Designing a nanobody against a DUF551 domain-containing protein

This site on a DUF551 domain-containing protein poses a mixed chemical problem. Loops rich in glutamate lie next to exposed aromatic side chains, so a binder has to cover greasy surface without stripping water from carboxylates that it cannot pair.

The target sequence is: MKWNKLTTRPIEDEEKEYYPDYSFIWDGATPEIDEVVLVSYGDNTDVWIDTWDEFDVGQGFYDTEIEPGEIIYWMEIPKIDEEDEEQ

The starting nanobody (VHH) is: EVKLVESGGGLVQPGGSLRLSCAASGRDVSFKYMGWYRQTPGKQRDLVAGIGSRGKTNYGDSVKGRFTISRDNTKNTVYLQMNSLKPEDTAVYYCAAYLATKGFALAEEYWGQGTQVTVSS

The predicted pose of the binder on its target:
């Protein structure tokens, strides 16, 4: 299982044409909209569940706050029963 | 009402130093992010430096190693120490503060009036 490292970076001038009000943009793979994932700051053993969604001001987690330049880790929730087939 | 009050701008020779200050007044609130942006005529406002409530700093590439941002949460004040100043640092410098972070965006934003920094021989 692999944690995805996600942070933000300062937006580039070319990107401001598409996002004129943003100073920062996500840097790294993001979850899909409405995806429920495991989340961790990576500085201790704490792991929790959060949902990635789209808000008026951009995409992000519902309850997990990430300030510009901070690192957050997320991963897909592991399937317990991957060999279970629908017949 | 929140007001951001900037100070410390002025005229300086190349290689010199200035220290900008920005204090929030009008209420007792903790900002999630505070920072400095600059703008020259005919160009977009660019990030110079920012600092989060947990101390993480961000710098524009052109100022890395020369500028240092710091924050005094007890006074709701952010500082920008500018060393080794160059003529291309000439701009109006704006203080910004944000109550929330969400996705790509800093939200619930407040801006100062701007202070002129001029670097000229």
């Amino acid at each position: 299982m692999k944690w995805n490292k996600l942070t933000t970076r300062p937006i580039e001038d070319e990107e401001k044409e598409y996002y004129p009000d943003y100073s920062f943009i996500w840097d790294g793979a993001t979850p899909e909209i409405d995806e429920v994932v495991l989340v961790s700051y990576g500085d201790n053993t704490d792991v929790w569940i959060d949902t990635w969604d789209e808000f008026d001001v951009g995409q992000g987690f519902y309850d997990t706050e990430i300030e510009p330049g901070e690192i957050i880790y997320w991963m897909e929730i592991p399937k317990i029963d991957e060999e279970d087939e629908e017949q | 009402e929140v007001k951001l009050v900037e100070s410390g701008g002025g005229l300086v020779q190349p290689g010199g130093s200035l220290r900008l200050s920005c204090a929030a007044s009008g209420r007792d609130v903790s900002f999630k992010y505070m920072g400095w942006y600059r703008q020259t005529p005919g160009k977009q406002r660019d990030l110079v430096a920012g600092i989060g409530s947990r101390g993480k700093t961000n710098y524009g590439d052109s100022v890395k190693g020369r500028f240092t941002i710091s924050r005094d949460n007890t006074k709701n004040t952010v500082y920008l120490q500018m060393n080794s100043l160059k003529p291309e640092d000439t701009a109006v410098y704006y203080c910004a503060a944000y109550l929330a972070t969400k996705g790509f965006a800093l939200a619930e934003e407040y801006w100062g009036q701007g202070t002129q920094v001029t670097v000229s021989s």

Every structure and every effect on binding described here comes from computational prediction, not from a laboratory test. Numbering runs sequentially along each chain, not by an antibody scheme. All changes are in the binder, and each variant is compared with the reference, meaning the best design so far.

1. F104V shrinks a CDR3 residue whose ring lies against target Tyr22, Ile25 and Trp26. The change likely disfavors complex formation, and the starting design remains the reference. No reliable binding pose emerges, so it is only an inference that valine covers too little of this hydrophobic patch in the starting background.

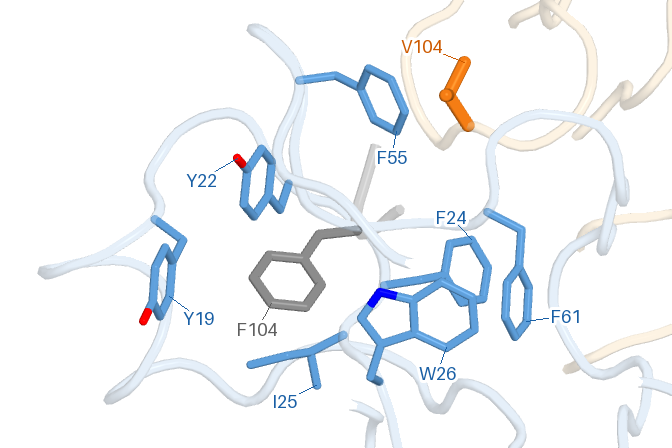
F104V is overlaid on the reference pose near target Tyr22, Ile25 and Trp26, with the old side chain gray, the new one orange and target residues blue. Dashes in these pictures mark polar contacts in a single prediction; a bond that most other predictions lack is treated as absent in the text.

2. K32W replaces the CDR1 lysine that forms a salt bridge with target Glu65. If it is introduced, the predicted verdict for binding is impairment, so the lysine stays. The variant cannot be placed with confidence. Tryptophan presumably adds bulk while leaving the carboxylate without its positive partner.

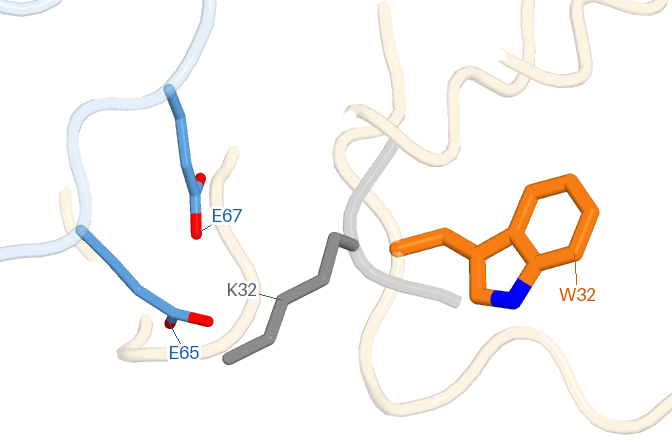
K32W is shown beside target Glu65 and Glu67.

3. Y59D changes a CDR2 tyrosine with no steady target contact, and F104V again removes the ring from target Tyr22, Ile25 and Trp26. Taken together, they appear to disfavor binding in the model and are not kept. The bound geometry is uncertain, and since F104V is unfavorable alone, this says little about binder Asp59.

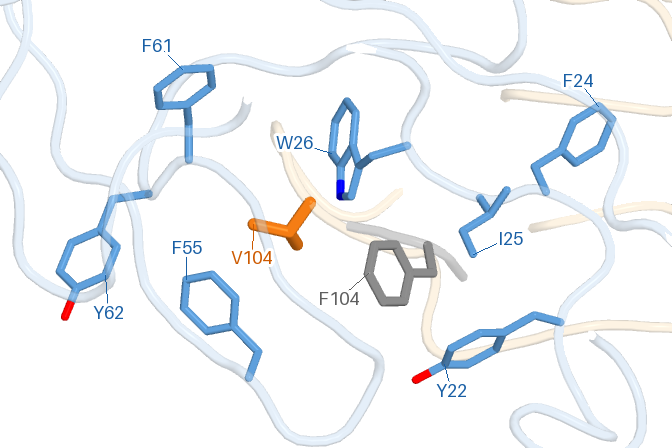
F104V is overlaid on the reference pose among target Tyr22, Phe24, Ile25 and Trp26.

4. K32R in CDR1 comes with A100R, F104V and L106M in CDR3. In the reference, Lys32 pairs with target Glu65, Ala100 has no steady partner, Phe104 covers the patch around target Trp26, and Leu106 rests on target Phe24 and Pro68. The set likely favors complex formation, and all four changes enter the reference. Arg32 and Arg100 both form salt bridges with target Glu65, Val104 touches target Tyr22, Phe24, Ile25 and Trp26, and Met106 keeps the leucine's partners. Binder Thr101 gains backbone hydrogen bonds with target Glu65 and Ile66, while binder Arg45 loses its bond to target Lys16. A firmer hold on the acidic loop may be what makes valine acceptable now, but no single change can take the credit.

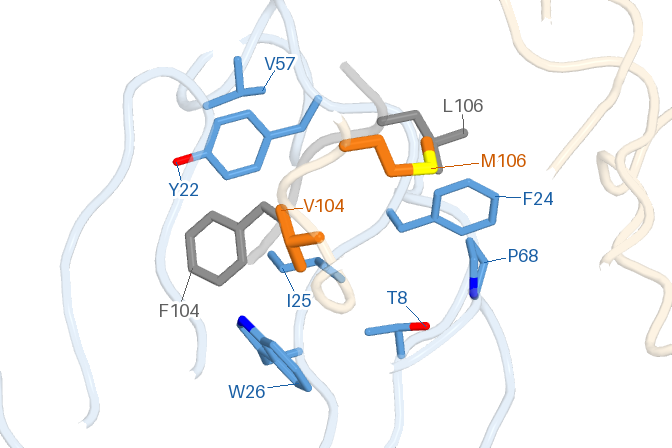
F104V and L106M are shown with target Tyr22, Phe24, Ile25, Trp26 and Pro68.

5. N58D alters a CDR2 residue lying against target Phe24 and Pro68, and R100P removes a salt bridge to target Glu65. With both introduced, the predicted verdict is severe impairment, and the reference stands. There is no trustworthy pose to inspect. Adding negative charge against an acidic target could be responsible, as could proline's restriction of the CDR3 backbone.

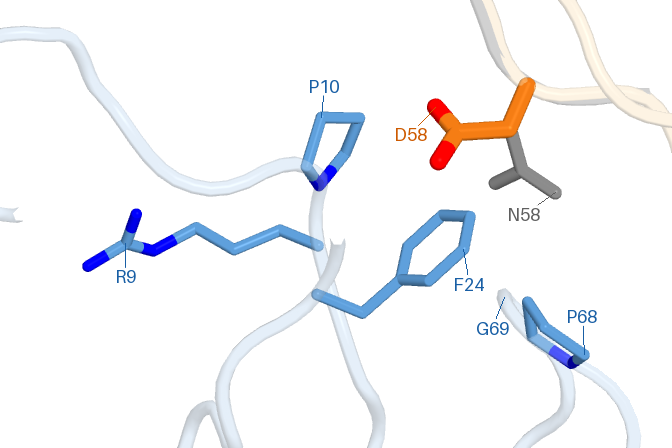
N58D is overlaid on the reference pose near target Pro10, Phe24 and Pro68.

6. Y33V, G52N, K56H and T101H span all three CDRs. Tyr33 sits on target Phe24 and Pro68, Gly52 grazes target Glu67, Lys56 touches target Gly69, and Thr101 hydrogen-bonds with target Glu65 and Ile66. As a group, the changes appear to disfavor modelled binding strongly and are dropped. No dependable pose results. Losing a ring and crowding the closely held target loop are plausible causes that cannot be separated here.

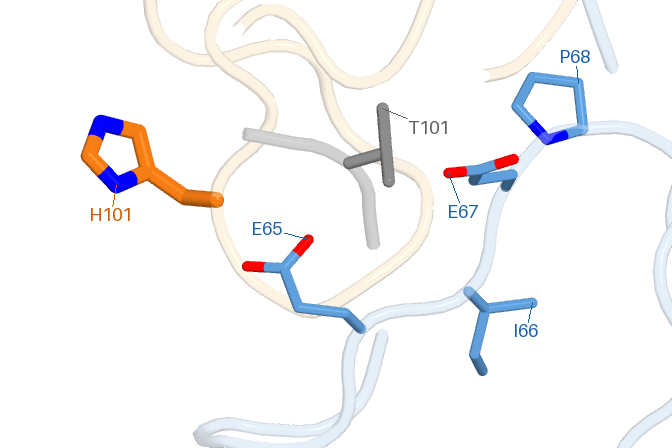
T101H is overlaid on the reference pose along target Glu65, Ile66, Glu67 and Pro68.

7. K56I replaces the CDR2 lysine that touches target Gly69. It likely favors complex formation and is carried forward. Ile56 lies against both Gly69 and Glu70 of the target, although binder Tyr37 loses contact with target Ser23 and binder Arg54 loses its salt bridge to target Glu67. The lysine had no salt bridge to give up, so a branched nonpolar side chain may simply fit this stretch of loop better.

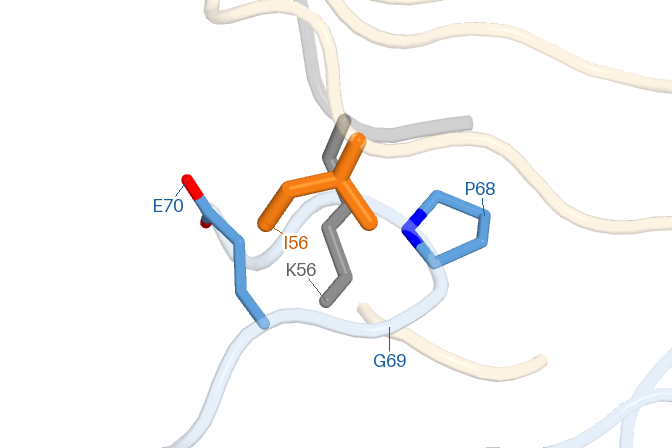
K56I is shown against target Pro68, Gly69 and Glu70.

8. R100G removes the CDR3 side chain that leans on target Glu65 and pairs with its charge. Taken on its own, it appears to disfavor binding in the prediction, so Arg100 stays. Glycine only brushes the glutamate, and regained contacts with target Ser23 and Phe24 do not compensate. This suggests that the salt bridge contributes, though extra loop flexibility could also matter.

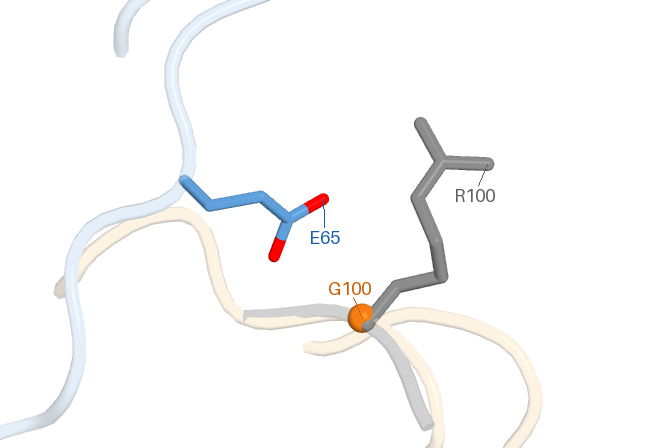
R100G is shown next to target Glu65.

9. G52S and N58V both fall in CDR2, where Gly52 only skims target Glu67 and Asn58 contacts target Phe24 and Pro68. If they are introduced, the expected verdict for binding is heavy impairment, and neither is kept. Ser52 nonetheless touches target Glu67 and hydrogen-bonds to target Glu70, and binder Arg54 regains its salt bridge with target Glu67. Val58 retains only target Phe24. The contacts do not explain so large a setback.

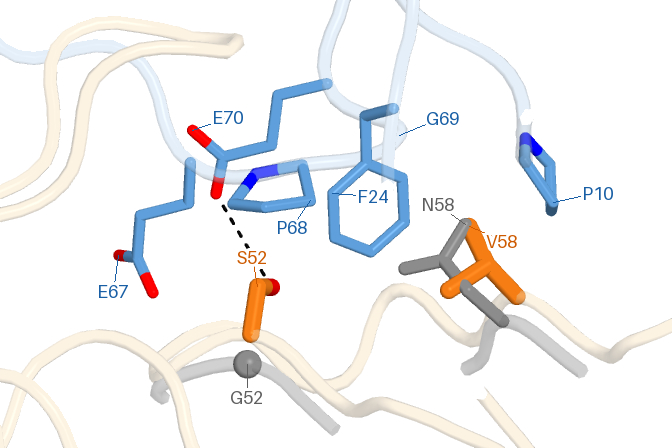
N58V and G52S are shown with target Phe24, Glu67, Pro68 and Glu70.

10. Y33F in CDR1 and N58S in CDR2 trim two residues that both rest on target Phe24 and Pro68. The pair likely favors complex formation and joins the reference. Phe33 keeps both partners, Ser58 keeps target Phe24, and the binder's framework residues Tyr37 and Leu47 pick up target Ser23, while binder Thr101 gives up some contact with the acidic loop. Smaller side chains may let the framework settle closer, but their separate contributions are unknown.

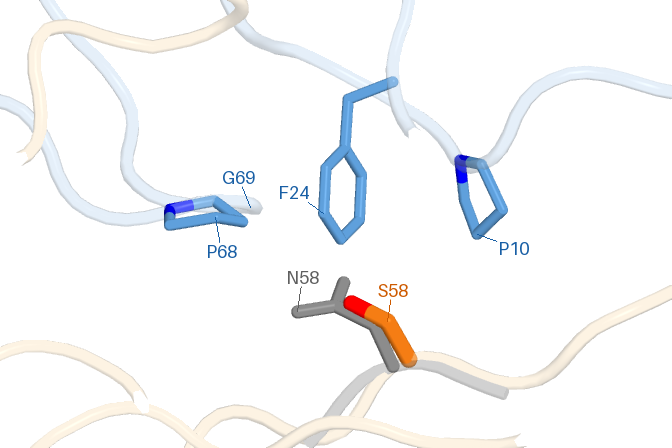
N58S is shown near target Pro10, Phe24, Pro68 and Gly69.

11. R100Y and K102M remove two positive charges from CDR3. Arg100 pairs with target Glu65, while Lys102 lies on target Phe55 and hydrogen-bonds to the backbone of target Tyr62. Together, the changes appear to disfavor predicted binding strongly, leaving the reference as it is. Tyr100 finds no steady partner, and Met102 makes only glancing contacts, including target Trp26 and Phe61. Tyrosine cannot form the salt bridge and methionine cannot donate the hydrogen bond, so both may contribute.

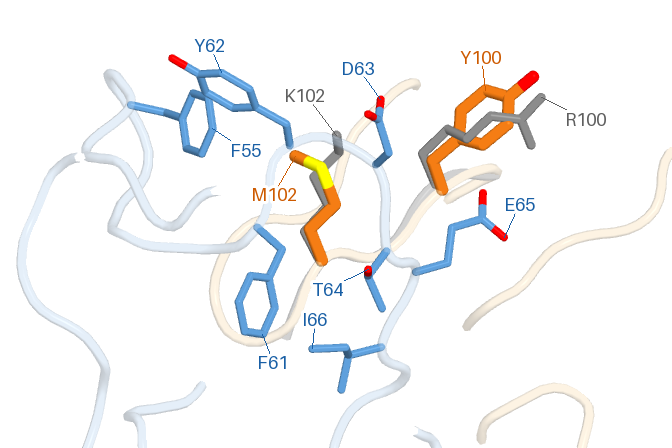
K102M and R100Y are shown with target Phe55, Phe61, Tyr62 and Glu65.

12. R32L, F33Y, R54E and I56T rework CDR1 and CDR2. Arg32 and Arg54 pair with target Glu65 and Glu70 respectively, Phe33 covers target Phe24 and Pro68, and Ile56 meets target Gly69 and Glu70. With all four introduced, the computed verdict is severe impairment, and the set is discarded. The model finds no convincing pose. Charge is the likeliest reason, since two salt bridge partners disappear and a new glutamate would face an acidic loop.

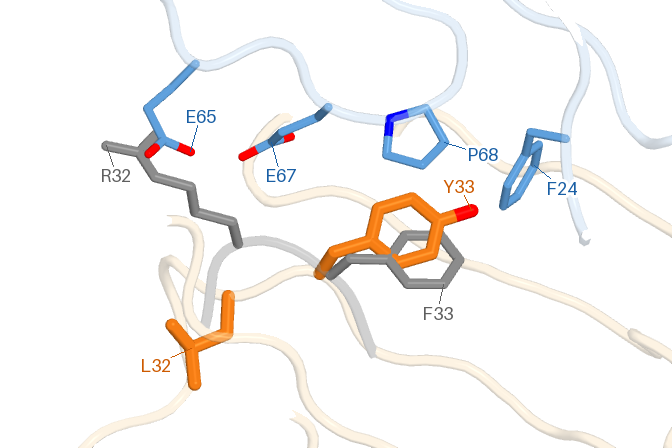
F33Y and R32L are overlaid on the reference pose near target Phe24, Glu65, Glu67 and Pro68.

13. S53D and R54P replace neighbors in CDR2, a serine hydrogen-bonded to target Glu67 and an arginine paired with target Glu70. They likely disfavor complex formation by a wide margin and are not retained. The variant's placement is unreliable. Aspartate may repel the glutamates, while proline removes a positive charge and may distort the turn.

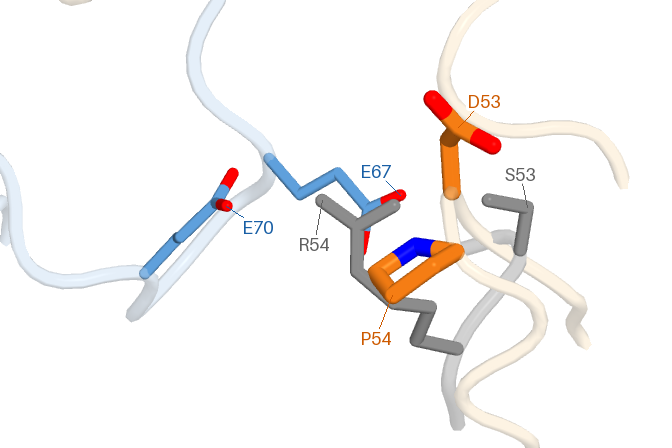
S53D and R54P are shown beside target Glu67 and Glu70.

14. F33Y, G52S, R100A and T101P arrive together. Phe33 lies on target Phe24 and Pro68, Gly52 just reaches target Glu67, Arg100 pairs with target Glu65, and Thr101 hydrogen-bonds with target Glu65 and Ile66. As a set, they appear to disfavor computed binding strongly, so the reference holds. No clear pose is obtained. Losing the arginine probably costs something, as with R100G, and proline lacks both of threonine's hydrogen bond donors.

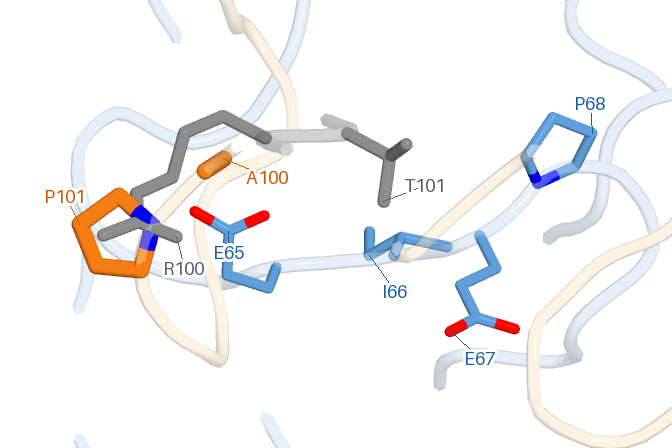
T101P and R100A are overlaid on the reference pose along target Glu65, Ile66, Glu67 and Pro68.

15. F33Y and T101P now come without the other two changes, again altering the ring on target Phe24 and Pro68 and the threonine bonded to target Glu65 and Ile66. The pair likely disfavors complex formation greatly and is dropped. Tyr33 keeps the same partners. Pro101 retains a backbone hydrogen bond with target Ile66, but loses the side-chain bond to that residue and the backbone bond to target Glu65. Because earlier references carry Tyr33, proline is the stronger suspect, although it is not tested alone.

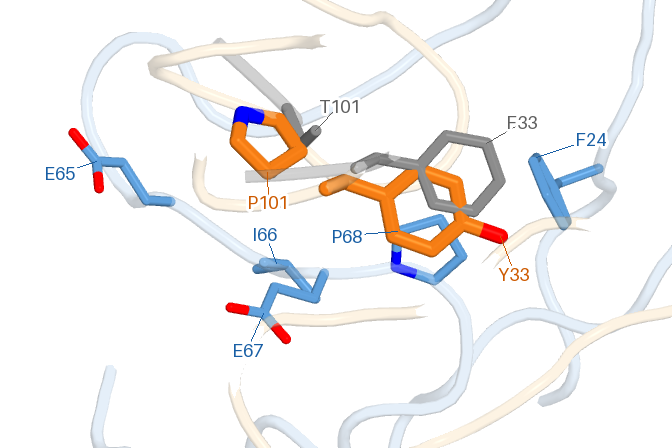
T101P and F33Y are shown with target Phe24, Glu65, Ile66 and Pro68.

16. A105L enlarges a CDR3 residue that touches target Phe55. If it is introduced, the predicted verdict for binding is major impairment, so alanine stays. The nanobody adopts a different pose, with Leu105 against target Tyr22, Phe24, Ile25 and Trp26 and its backbone bonded to target Ser23 and Phe24. Leucine may not fit the original arrangement, and a well-connected residue in a new pose need not mean a better interface overall.

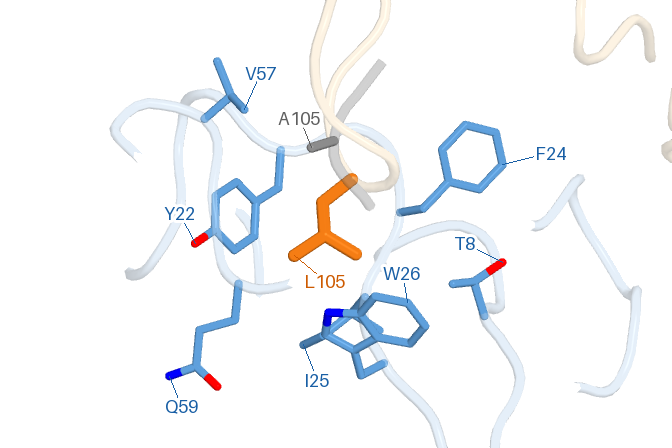
A105L is shown among target Tyr22, Phe24, Ile25 and Trp26.

17. S53I replaces the CDR2 serine that hydrogen-bonds to target Glu67 through both backbone and hydroxyl. Taken on its own, it appears to disfavor modelled binding strongly and is not kept. Ile53 preserves only the backbone bond, and binder Arg32 loses contact with the same glutamate. The likely cost is a bulky nonpolar group where the carboxylate previously had a donor.

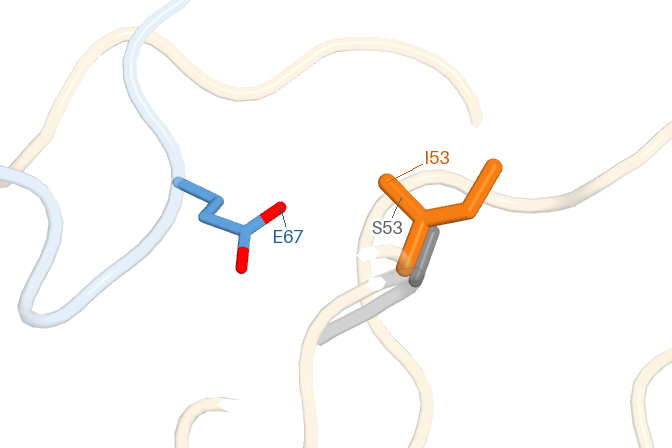
S53I is shown next to target Glu67.

The best design overall is variant 10, which carries K32R, Y33F, K56I, N58S, A100R, F104V and L106M. It is predicted to be a far better binder than the starting nanobody, and its interface is modelled with confidence.

Its sequence is: EVKLVESGGGLVQPGGSLRLSCAASGRDVSFRFMGWYRQTPGKQRDLVAGIGSRGITSYGDSVKGRFTISRDNTKNTVYLQMNSLKPEDTAVYYCAAYLRTKGVAMAEEYWGQGTQVTVSS

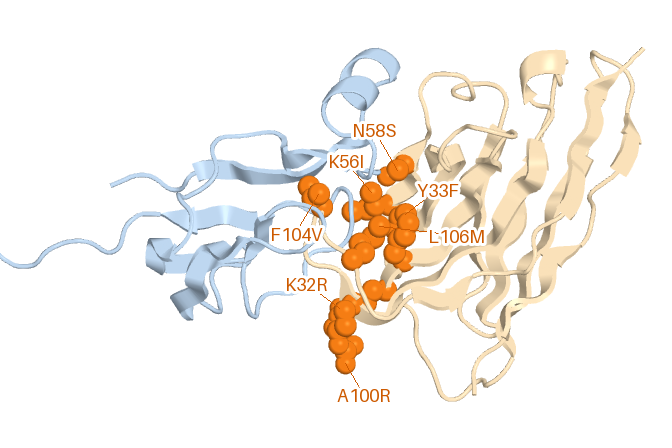
The whole final complex is shown with the target pale blue, the binder pale orange and the side chains that differ from the start as orange spheres.

The predictions favor a binder that gives the target's acidic loop specific partners: arginines at binder positions 32 and 100 for target Glu65, a small hydrogen bond donor at 53 for target Glu67, and arginine at 54 for target Glu70. In CDR3, the favored design uses Thr101 and Gly103 to bond with the backbone of target Ile66, and Lys102 to reach that of target Tyr62. Positive charge is not preferred everywhere, since isoleucine does better than lysine at binder position 56.

On the hydrophobic side, the predictions favor an aromatic ring at binder position 33 and a nonpolar chain at 106 over target Phe24 and Pro68, with a small serine alongside at 58. Binder position 104 covers the patch from target Tyr22 to Trp26, where valine is favored only as part of the set in variant 4. The changes to avoid are bulky nonpolar residues at binder positions 53 and 105 and loss of the positive charge at 32 or 100. Acidic residues in CDR2, prolines at 54, 100 or 101, and replacements for binder Gly52 also look unfavorable, though that evidence comes only from variants with several changes.